A tyrosine at the end of a helix, with two arginines and a leucine and isoleucine patch nearby, marked the binding site on the target, a GNAT family N-acetyltransferase from Acidithiobacillus. The starting design was a 63-residue minibinder that met this site with its second and third helices. All structures and binding effects described here were computed, and none was measured.

Target sequence: MHFAFAPLCRKQPRDNFQCGEAELERWIKEKALQQQKKGLSRTFALLDDEHPEVMVGFYSLSADSLSPSVFPDQFSHQYPSQYPIPAIRLVRLARHNEYKGKRIGGLLLIDALKCSVDSSKKIGVAVIVVDAKTFTAKNFYQRYGFRIFPDNSMMLWMRIKDAELTLAPITETPAL

Starting binder sequence: MTAEEYQRKADELLAQLPPELREDILMVFRVYTGGLDKDDAELMRRFYEFVKAQHNLYMANNQ

A model of the two together, with the target as the first chain:
């Protein structure tokens, strides 16, 4: 398998996407490009050269901001009270049913982190946030180092700094 | 440090992680670096550093 990420565009195969979630299936087929054109989200597709007729998976990112008060005190004390903390929200992450068991979720999440770190070099972003809709999703995000919020255990966050440190070994450019 | 020494250090840290995360780390590393060659000391250094970074995040969250 030869996987590659690319920004969502019209020529990618979306019409047969099946992940088991009807809302996500409909969204990638009917809404994703329209919302991207409107600036509501940015979507990135995972493609497989050996299966060009199938979109392997996708993730979507949007801008967000959160009150300092939702974070642990140790984090929030470095910011003025009542001023929003800039964030990137991972709003959607899905893999095609044909790739179940092939560890696509991890690839999608790591690329979402990489995209978020890259974006943070151009605009102010302090954290990445995600909503877990199931305990399985929560456990998945927690394995990758996301932390729960004190007052909402189904919403999780990670510092951009931690994402950047985690990714450095796989993004190094060879010195030669 | 040798490729074998890096592999041993990485394996020690991987053993402390859930099996699902271990397999994800391997998959991600192969995709982003083009593969895993146990005789390549520089590649094994990068692998060890990636495993260590994942391990640090996991343990910090007490997960």
């Amino acid at each position: 398998m030869h996987f590659a990420f690319a920004p969502l565009c019209r020529k990618q195969p979306r019409d047969n996407f099946q992940c088991g979630e009807a809302e996500l299936e409909r969204w990638i087929k009917e809404k994703a490009l329209q919302q991207q054109k409107k600036g509501l989200s940015r979507t990135f597709a995972l493609l497989d050269d050996e299966h060009p007729e199938v979109m392997v998976g996708f993730y979507s990112l949007s801008a967000d901001s959160l009150s300092p008060s939702v974070f642990p005190d140790q984090f929030s004390h470095q910011y003025p009270s009542q001023y929003p903390i800039p964030a990137i929200r991972l709003v959607r992450l899905a893999r095609h049913n044909e790739y179940k068991g092939k560890r696509i979720g991890g690839l999608l999440l790591i690329d979402a982190l990489k995209c978020s770190v890259d974006s943070s070099k151009k605009i102010g972003v302090a954290v990445i946030v995600v909503d877990a809709k199931t305990f399985t999703a929560k456990n998945f995000y927690q394995r990758y180092g996301f932390r729960i919020f004190p007052d909402n255990s189904m919403m999780l966050w990670m510092r951009i700094k931690d994402a950047e440190l985690t990714l450095a070994p796989i993004t190094e450019t060879p010195a030669l | 440090m040798t490729a074998e020494e890096y592999q041993r250090k990485a394996d020690e840290l991987l053993a402390q992680l859930p099996p699902e995360l271990r397999e994800d780390i391997l998959m991600v590393f192969r995709v982003y670096t083009g593969g895993l060659d146990k005789d390549d000391a520089e590649l094994m250094r990068r692998f060890y550093e990636f495993v260590k970074a994942q391990h640090n995040l996991y343990m910090a969250n007490n997960q």

The first variant carried Y32F, in binder helix 2, where Tyr32 lay against target Ile110 and Ile170 and hydrogen-bonded to Asp111. Relative to the starting design, the mutation was predicted to benefit binding, and the variant became the current lead. Phe32 lost the hydrogen bond but kept all three neighbours and added target Leu107. This largely nonpolar patch probably suited a ring without a hydroxyl, which is costly to remove from water.

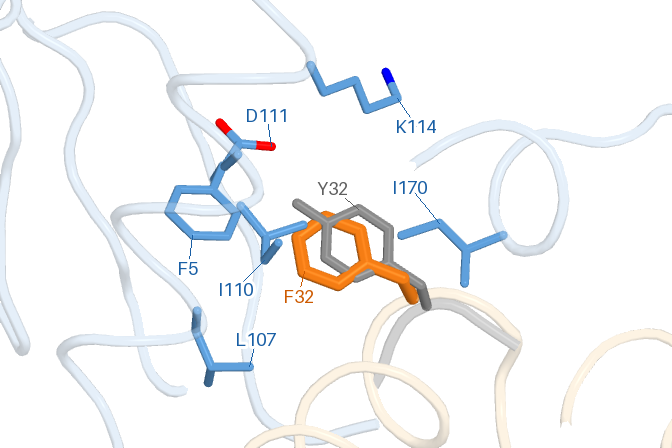
Y32F near target Leu107, Ile110, Asp111 and Ile170, with the old side chain in gray, the new one in orange and target residues in blue. Each close-up shows one of several predicted models, with close polar atoms joined by dashes; a bond that most other predictions lack is treated as absent in the text.

E23K/A53S changed Glu23 in helix 2, which rested on target Arg103, and Ala53 in helix 3, which touched target Thr166. In the modelled complex, the pair greatly reduced affinity and was not kept. Lys23 placed a positive charge beside Arg103, Ser53 hydrogen-bonded to the Thr166 backbone, and binder Phe50 lost contact with Thr166. Charge repulsion was a plausible cause, although the two mutations were not separated.

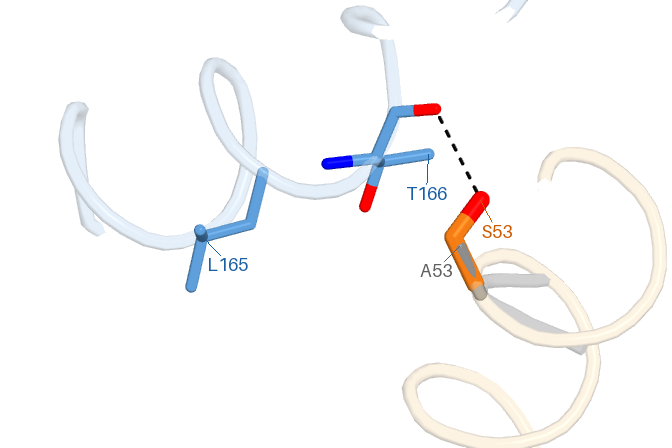
A53S beside target Leu165 and Thr166.

R45N/Q54E altered two helix 3 residues: Arg45, which formed a salt bridge with target Glu172, and Gln54, which only grazed target Tyr144 and Thr166. When the pair was introduced, predicted binding held steady, and the current lead was retained. Asn45 made no lasting target contact, while Glu54 lay against Thr166. Binder Leu21 and Asn62 gained contacts with target Tyr144 and Gln142, and binder Glu42 no longer sat near the like-charged Glu172. The salt bridge was therefore either of little value or offset by these changes.

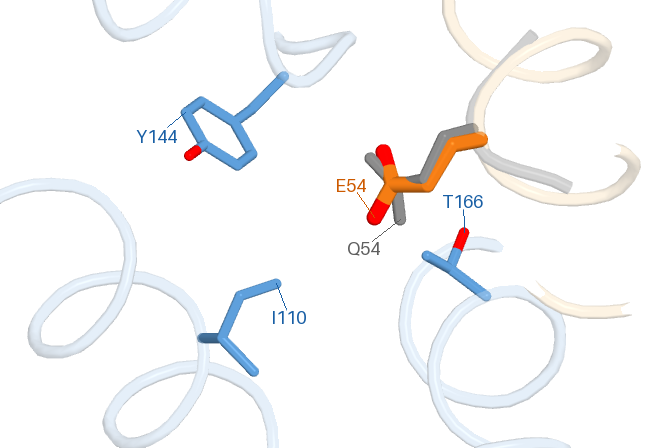
Q54E with target Ile110, Tyr144 and Thr166.

M27A shortened a helix 2 methionine that lay across target Arg103 and Leu107. Predicted affinity went down, and Met27 stayed. Ala27 still touched Arg103 but no longer reached Leu107, and binder Tyr58 lost contact with target Arg143. The long, flexible methionine apparently covered nonpolar surface that a methyl group could not.

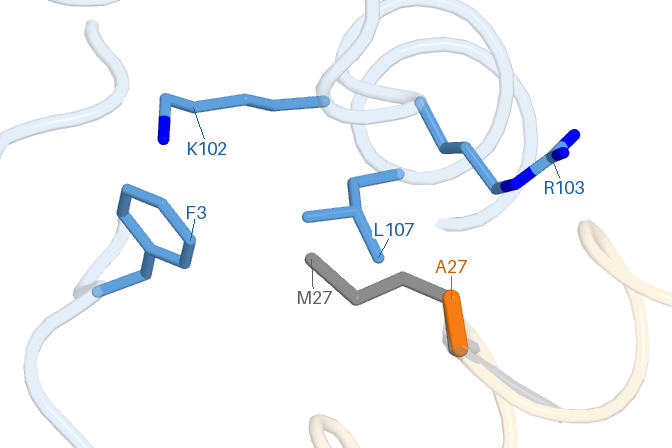
M27A among target Phe3, Lys102, Arg103 and Leu107.

E23Y/R46N replaced Glu23, next to target Arg103, and helix 3 Arg46, which hydrogen-bonded to the backbone of target Pro169 and paired with Glu172. Relative to the current lead, the variant was predicted to be detrimental to binding and was set aside. Tyr23 remained against Arg103, and Asn46 hydrogen-bonded to target Thr173 instead of its former partners. Because binder Arg45 also let go of Glu172, both salt bridges to that residue disappeared. This may explain the decline, though removing the acid beside Arg103 could also have contributed.

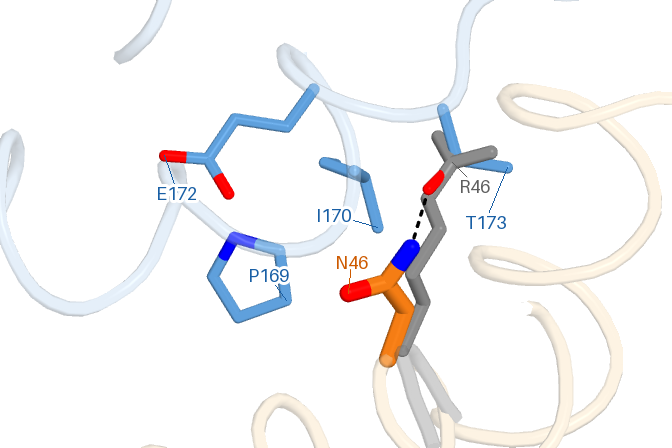
R46N near target Pro169, Ile170, Glu172 and Thr173.

R45V/F50L exchanged Arg45, a partner of target Glu172, and helix 3 Phe50, which covered target Thr166, Pro169 and Ile170. For the modelled complex this was a strongly affinity-reducing change, and the current lead stood. Val45 had no stable target contact, and Leu50 kept Pro169 and Ile170 but lost Thr166. Loss of the same salt bridge had been tolerated in R45N/Q54E, so the smaller residue at 50 or valine's poor fit to a helix may have mattered. Neither was tested alone.

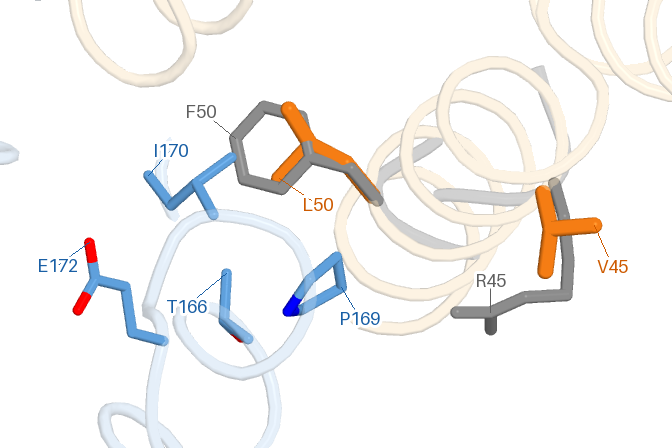
R45V/F50L with target Thr166, Pro169, Ile170 and Glu172.

N61A, near the end of helix 3, removed an amide that hydrogen-bonded to target Arg147 and the backbone of Gly145. When it was introduced into the current lead, predicted binding improved, and the mutation was carried forward. Ala61 touched only Gly145, while binder Asn62 gained a hydrogen bond to the backbone of target Gln142 and binder Leu21 met target Tyr144. Alanine may have steadied the helix end, and the lost hydrogen bonds may have offered little over bonds to water.

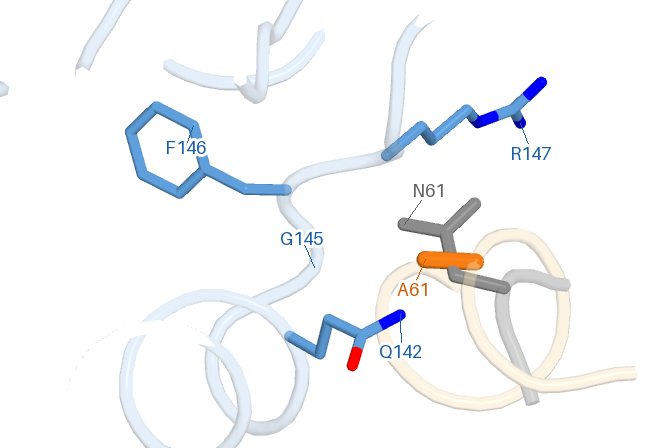
N61A beside target Gln142, Gly145, Phe146 and Arg147.

V28I/A53Q enlarged helix 2 Val28, which touched target Ile110, and Ala53, which touched target Thr166. Computed affinity went up, and both mutations entered the current lead. Ile28 contacted target Gly106, Leu107, Ile110 and Tyr144, and Gln53 reached target Leu165 as well as Thr166. The extra carbon at 28 plausibly filled spare room in the nonpolar patch, but this variant could not apportion the gain.

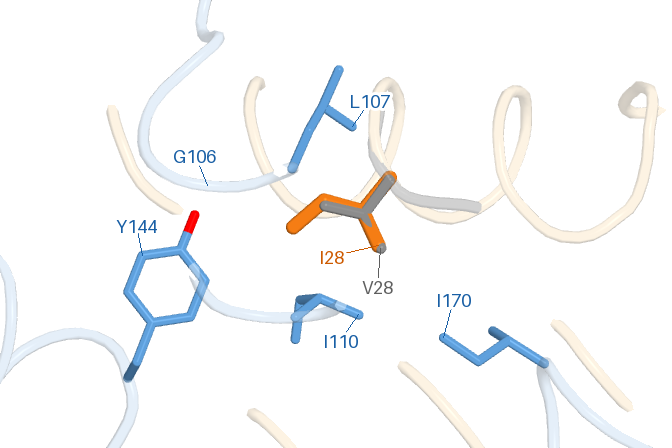
V28I among target Gly106, Leu107, Ile110, Tyr144 and Ile170.

E42A/Q53A trimmed helix 3 Glu42, which sat near the like charge of target Glu172, and Gln53, which lay on target Leu165 and Thr166. The pair was predicted to be neutral for binding relative to the current lead and was not adopted. Ala42 made no persistent contact, and Ala53 retained only Thr166. Either both side chains mattered little, which would point to Ile28 in the preceding gain, or relief of repulsion balanced the lost contact.

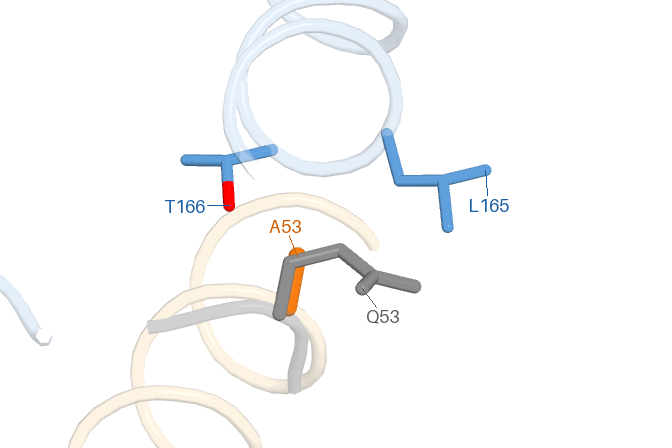
Q53A next to target Leu165 and Thr166.

F50L/Q54M changed Phe50, on target Thr166, Pro169 and Ile170, together with Gln54, one helical turn away and by then hydrogen-bonded to Thr166. In the modelled complex the pair enhanced affinity, and this variant became the current lead. Leu50 held Pro169 and Ile170, and Met54 settled against target Tyr144. Binder Phe32 and Leu57 also picked up target Phe5 and Met158, respectively. Since F50L had appeared in a much poorer variant with the same Leu50 contacts, the accompanying mutations probably made the difference, here perhaps by giving the tyrosine ring a nonpolar neighbour.

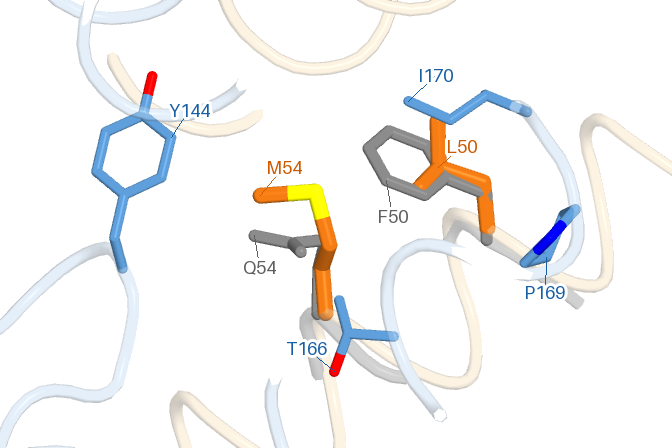
F50L/Q54M with target Tyr144, Thr166, Pro169 and Ile170.

L21F placed a ring early in helix 2, where Leu21 touched target Tyr144. With this mutation in the current lead, predicted binding was essentially unchanged, and leucine was retained. Phe21 contacted target Arg143 as well as Tyr144, but the added contact with a flexible, charged side chain apparently brought no net benefit.

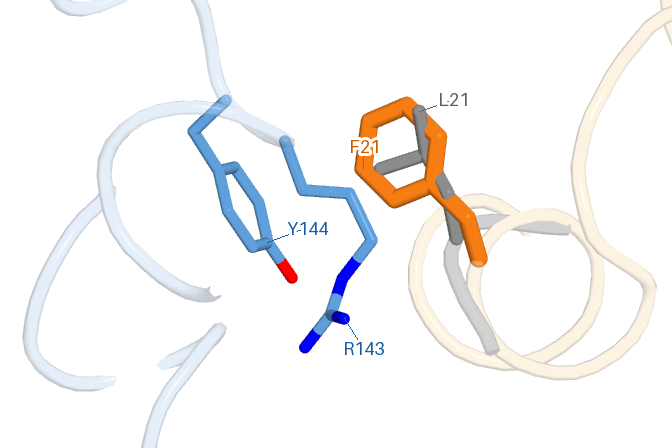
L21F beside target Arg143 and Tyr144.

D24F/L50F replaced helix 2 Asp24, which formed a salt bridge with target Arg103 and a hydrogen bond with Tyr144, and Leu50, which lay on target Pro169 and Ile170. Predicted affinity fell sharply, and the variant was dropped. Phe24 touched target Arg103, Gly106 and Tyr144 without either polar bond, and binder residues 21, 23 and 28 each lost a contact. Phe50 had the same partners as leucine. Loss of the aspartate's interactions thus seemed the likelier cause, although it was not isolated.

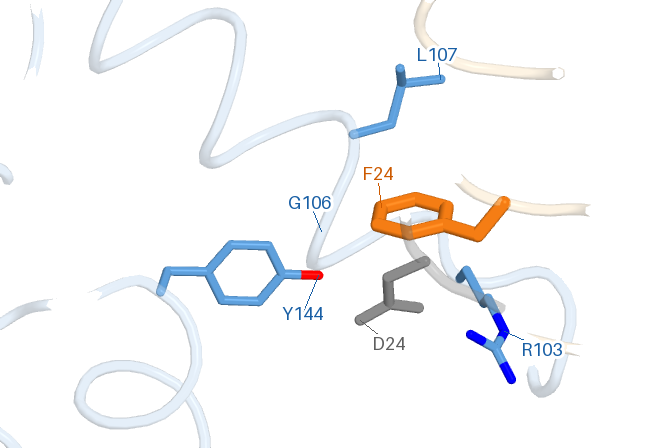
D24F among target Arg103, Gly106, Leu107 and Tyr144.

L57Y changed a helix 3 leucine that contacted target Met158, Asp162 and Thr166. Relative to the current lead, it was expected to be neutral for binding and was not carried forward. Tyr57 hydrogen-bonded to Asp162 but left the other two residues, while binder Glu23 gained a salt bridge with target Arg103. The polar gains may have roughly cancelled the lost packing.

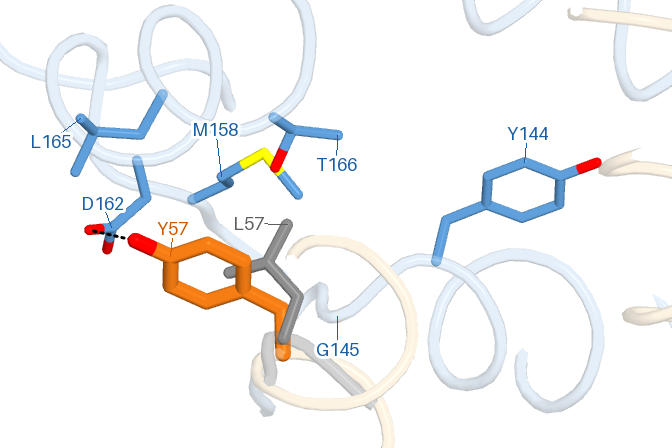
L57Y near target Met158, Asp162, Leu165 and Thr166.

D24Y/N62E replaced Asp24, the link between target Arg103 and Tyr144, and Asn62, which hydrogen-bonded to the backbone of target Gln142. For the binder in complex with the target, this was computed to be a large loss of affinity, and neither mutation was kept. The binder shifted on the target, Tyr24 bonded to the Arg103 backbone in place of the aspartate's two polar links, and Glu62 had no regular partner. Both variants with a ring at 24 had now fared much worse, suggesting a need for the small acid, though each carried a second mutation.

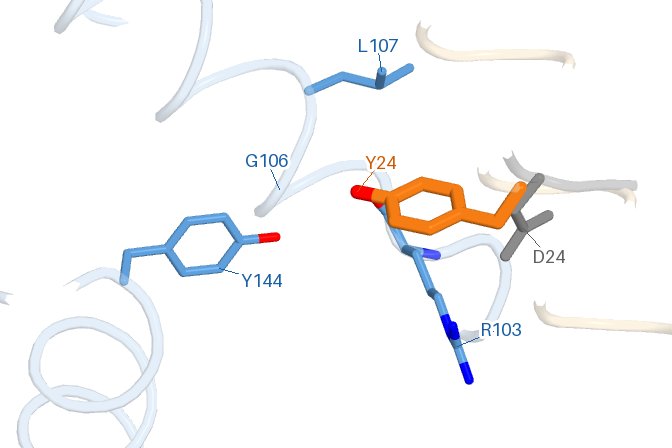
D24Y with target Arg103, Gly106, Leu107 and Tyr144, the old binder overlaid on the new pose.

I28F enlarged Ile28, which then sat against target Gly106, Ile110 and Tyr144. When it was introduced, predicted binding declined steeply, and isoleucine stayed. Phe28 kept those neighbours and added target Leu107, but binder Met27 lost its own contact with Leu107. The contacts alone did not explain so large a decline; the rigid ring may have been too bulky for a space that accommodated valine and isoleucine.

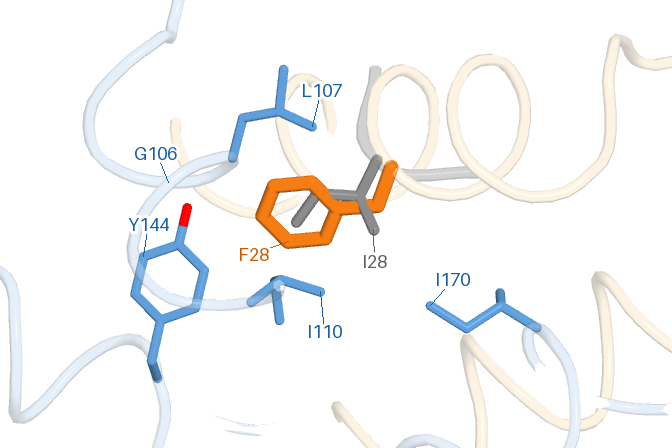
I28F among target Gly106, Leu107, Ile110, Tyr144 and Ile170.

L21W put tryptophan in place of the leucine adjoining target Tyr144. Modelled affinity went down, and the current lead was unchanged. Trp21 lay on target Arg143 instead, and binder Asp24 gave up its hydrogen bond and packing with Tyr144 while gaining a salt bridge to Arg143. As phenylalanine had been tolerated here with that hydrogen bond intact, the larger indole probably did harm by disrupting it.

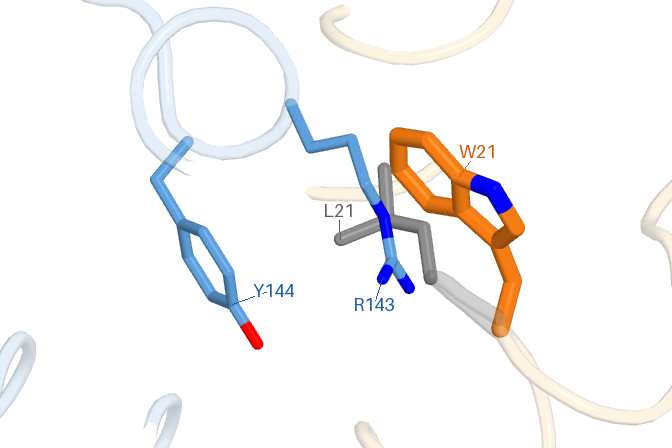
L21W beside target Arg143 and Tyr144.

The best design overall was V28I/Y32F/F50L/A53Q/Q54M/N61A. It was predicted to bind far better than the starting design, and its interface was modelled with confidence.

Final binder sequence: MTAEEYQRKADELLAQLPPELREDILMIFRVFTGGLDKDDAELMRRFYELVKQMHNLYMAANQ

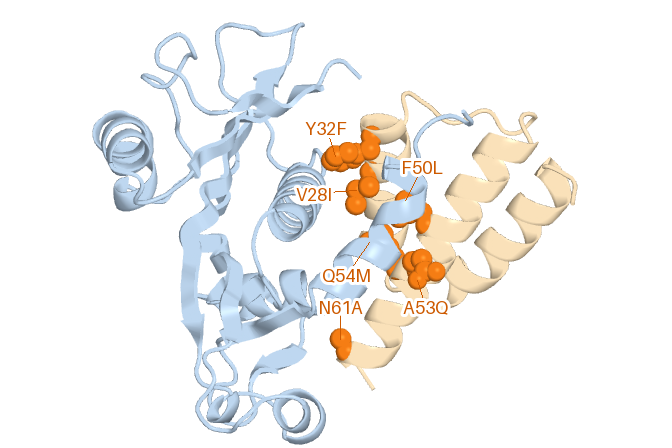
The whole final complex, with the target in pale blue, the binder in pale orange and side chains that differ from the start as orange spheres.

Taken together, the predictions favored a nonpolar face on binder helix 2 over target Leu107 and Ile110: a long side chain such as methionine at 27, a medium aliphatic one such as isoleucine at 28, and phenylalanine rather than tyrosine at 32. Beside that face, they favored Asp24 linking target Arg103 and Tyr144, with leucine or phenylalanine at 21. On helix 3 they favored Leu50 and Met54 as a pair against target Pro169, Ile170 and Tyr144, alanine at 61 against target Gly145, and probably Arg46 facing target Glu172. Binder positions 42, 45, 53 and 57 each tolerated at least one substitution.

The predictions disfavored alanine at 27, phenylalanine at 28 and tryptophan at 21. On the weaker evidence of paired mutations, they also disfavored aromatic residues at 24, a positive charge at 23 beside target Arg103, and possibly valine at 45. Additional contacts or hydrogen bonds did not reliably improve predicted binding, which appeared to depend more on matching each side chain's size and polarity to its place on the target.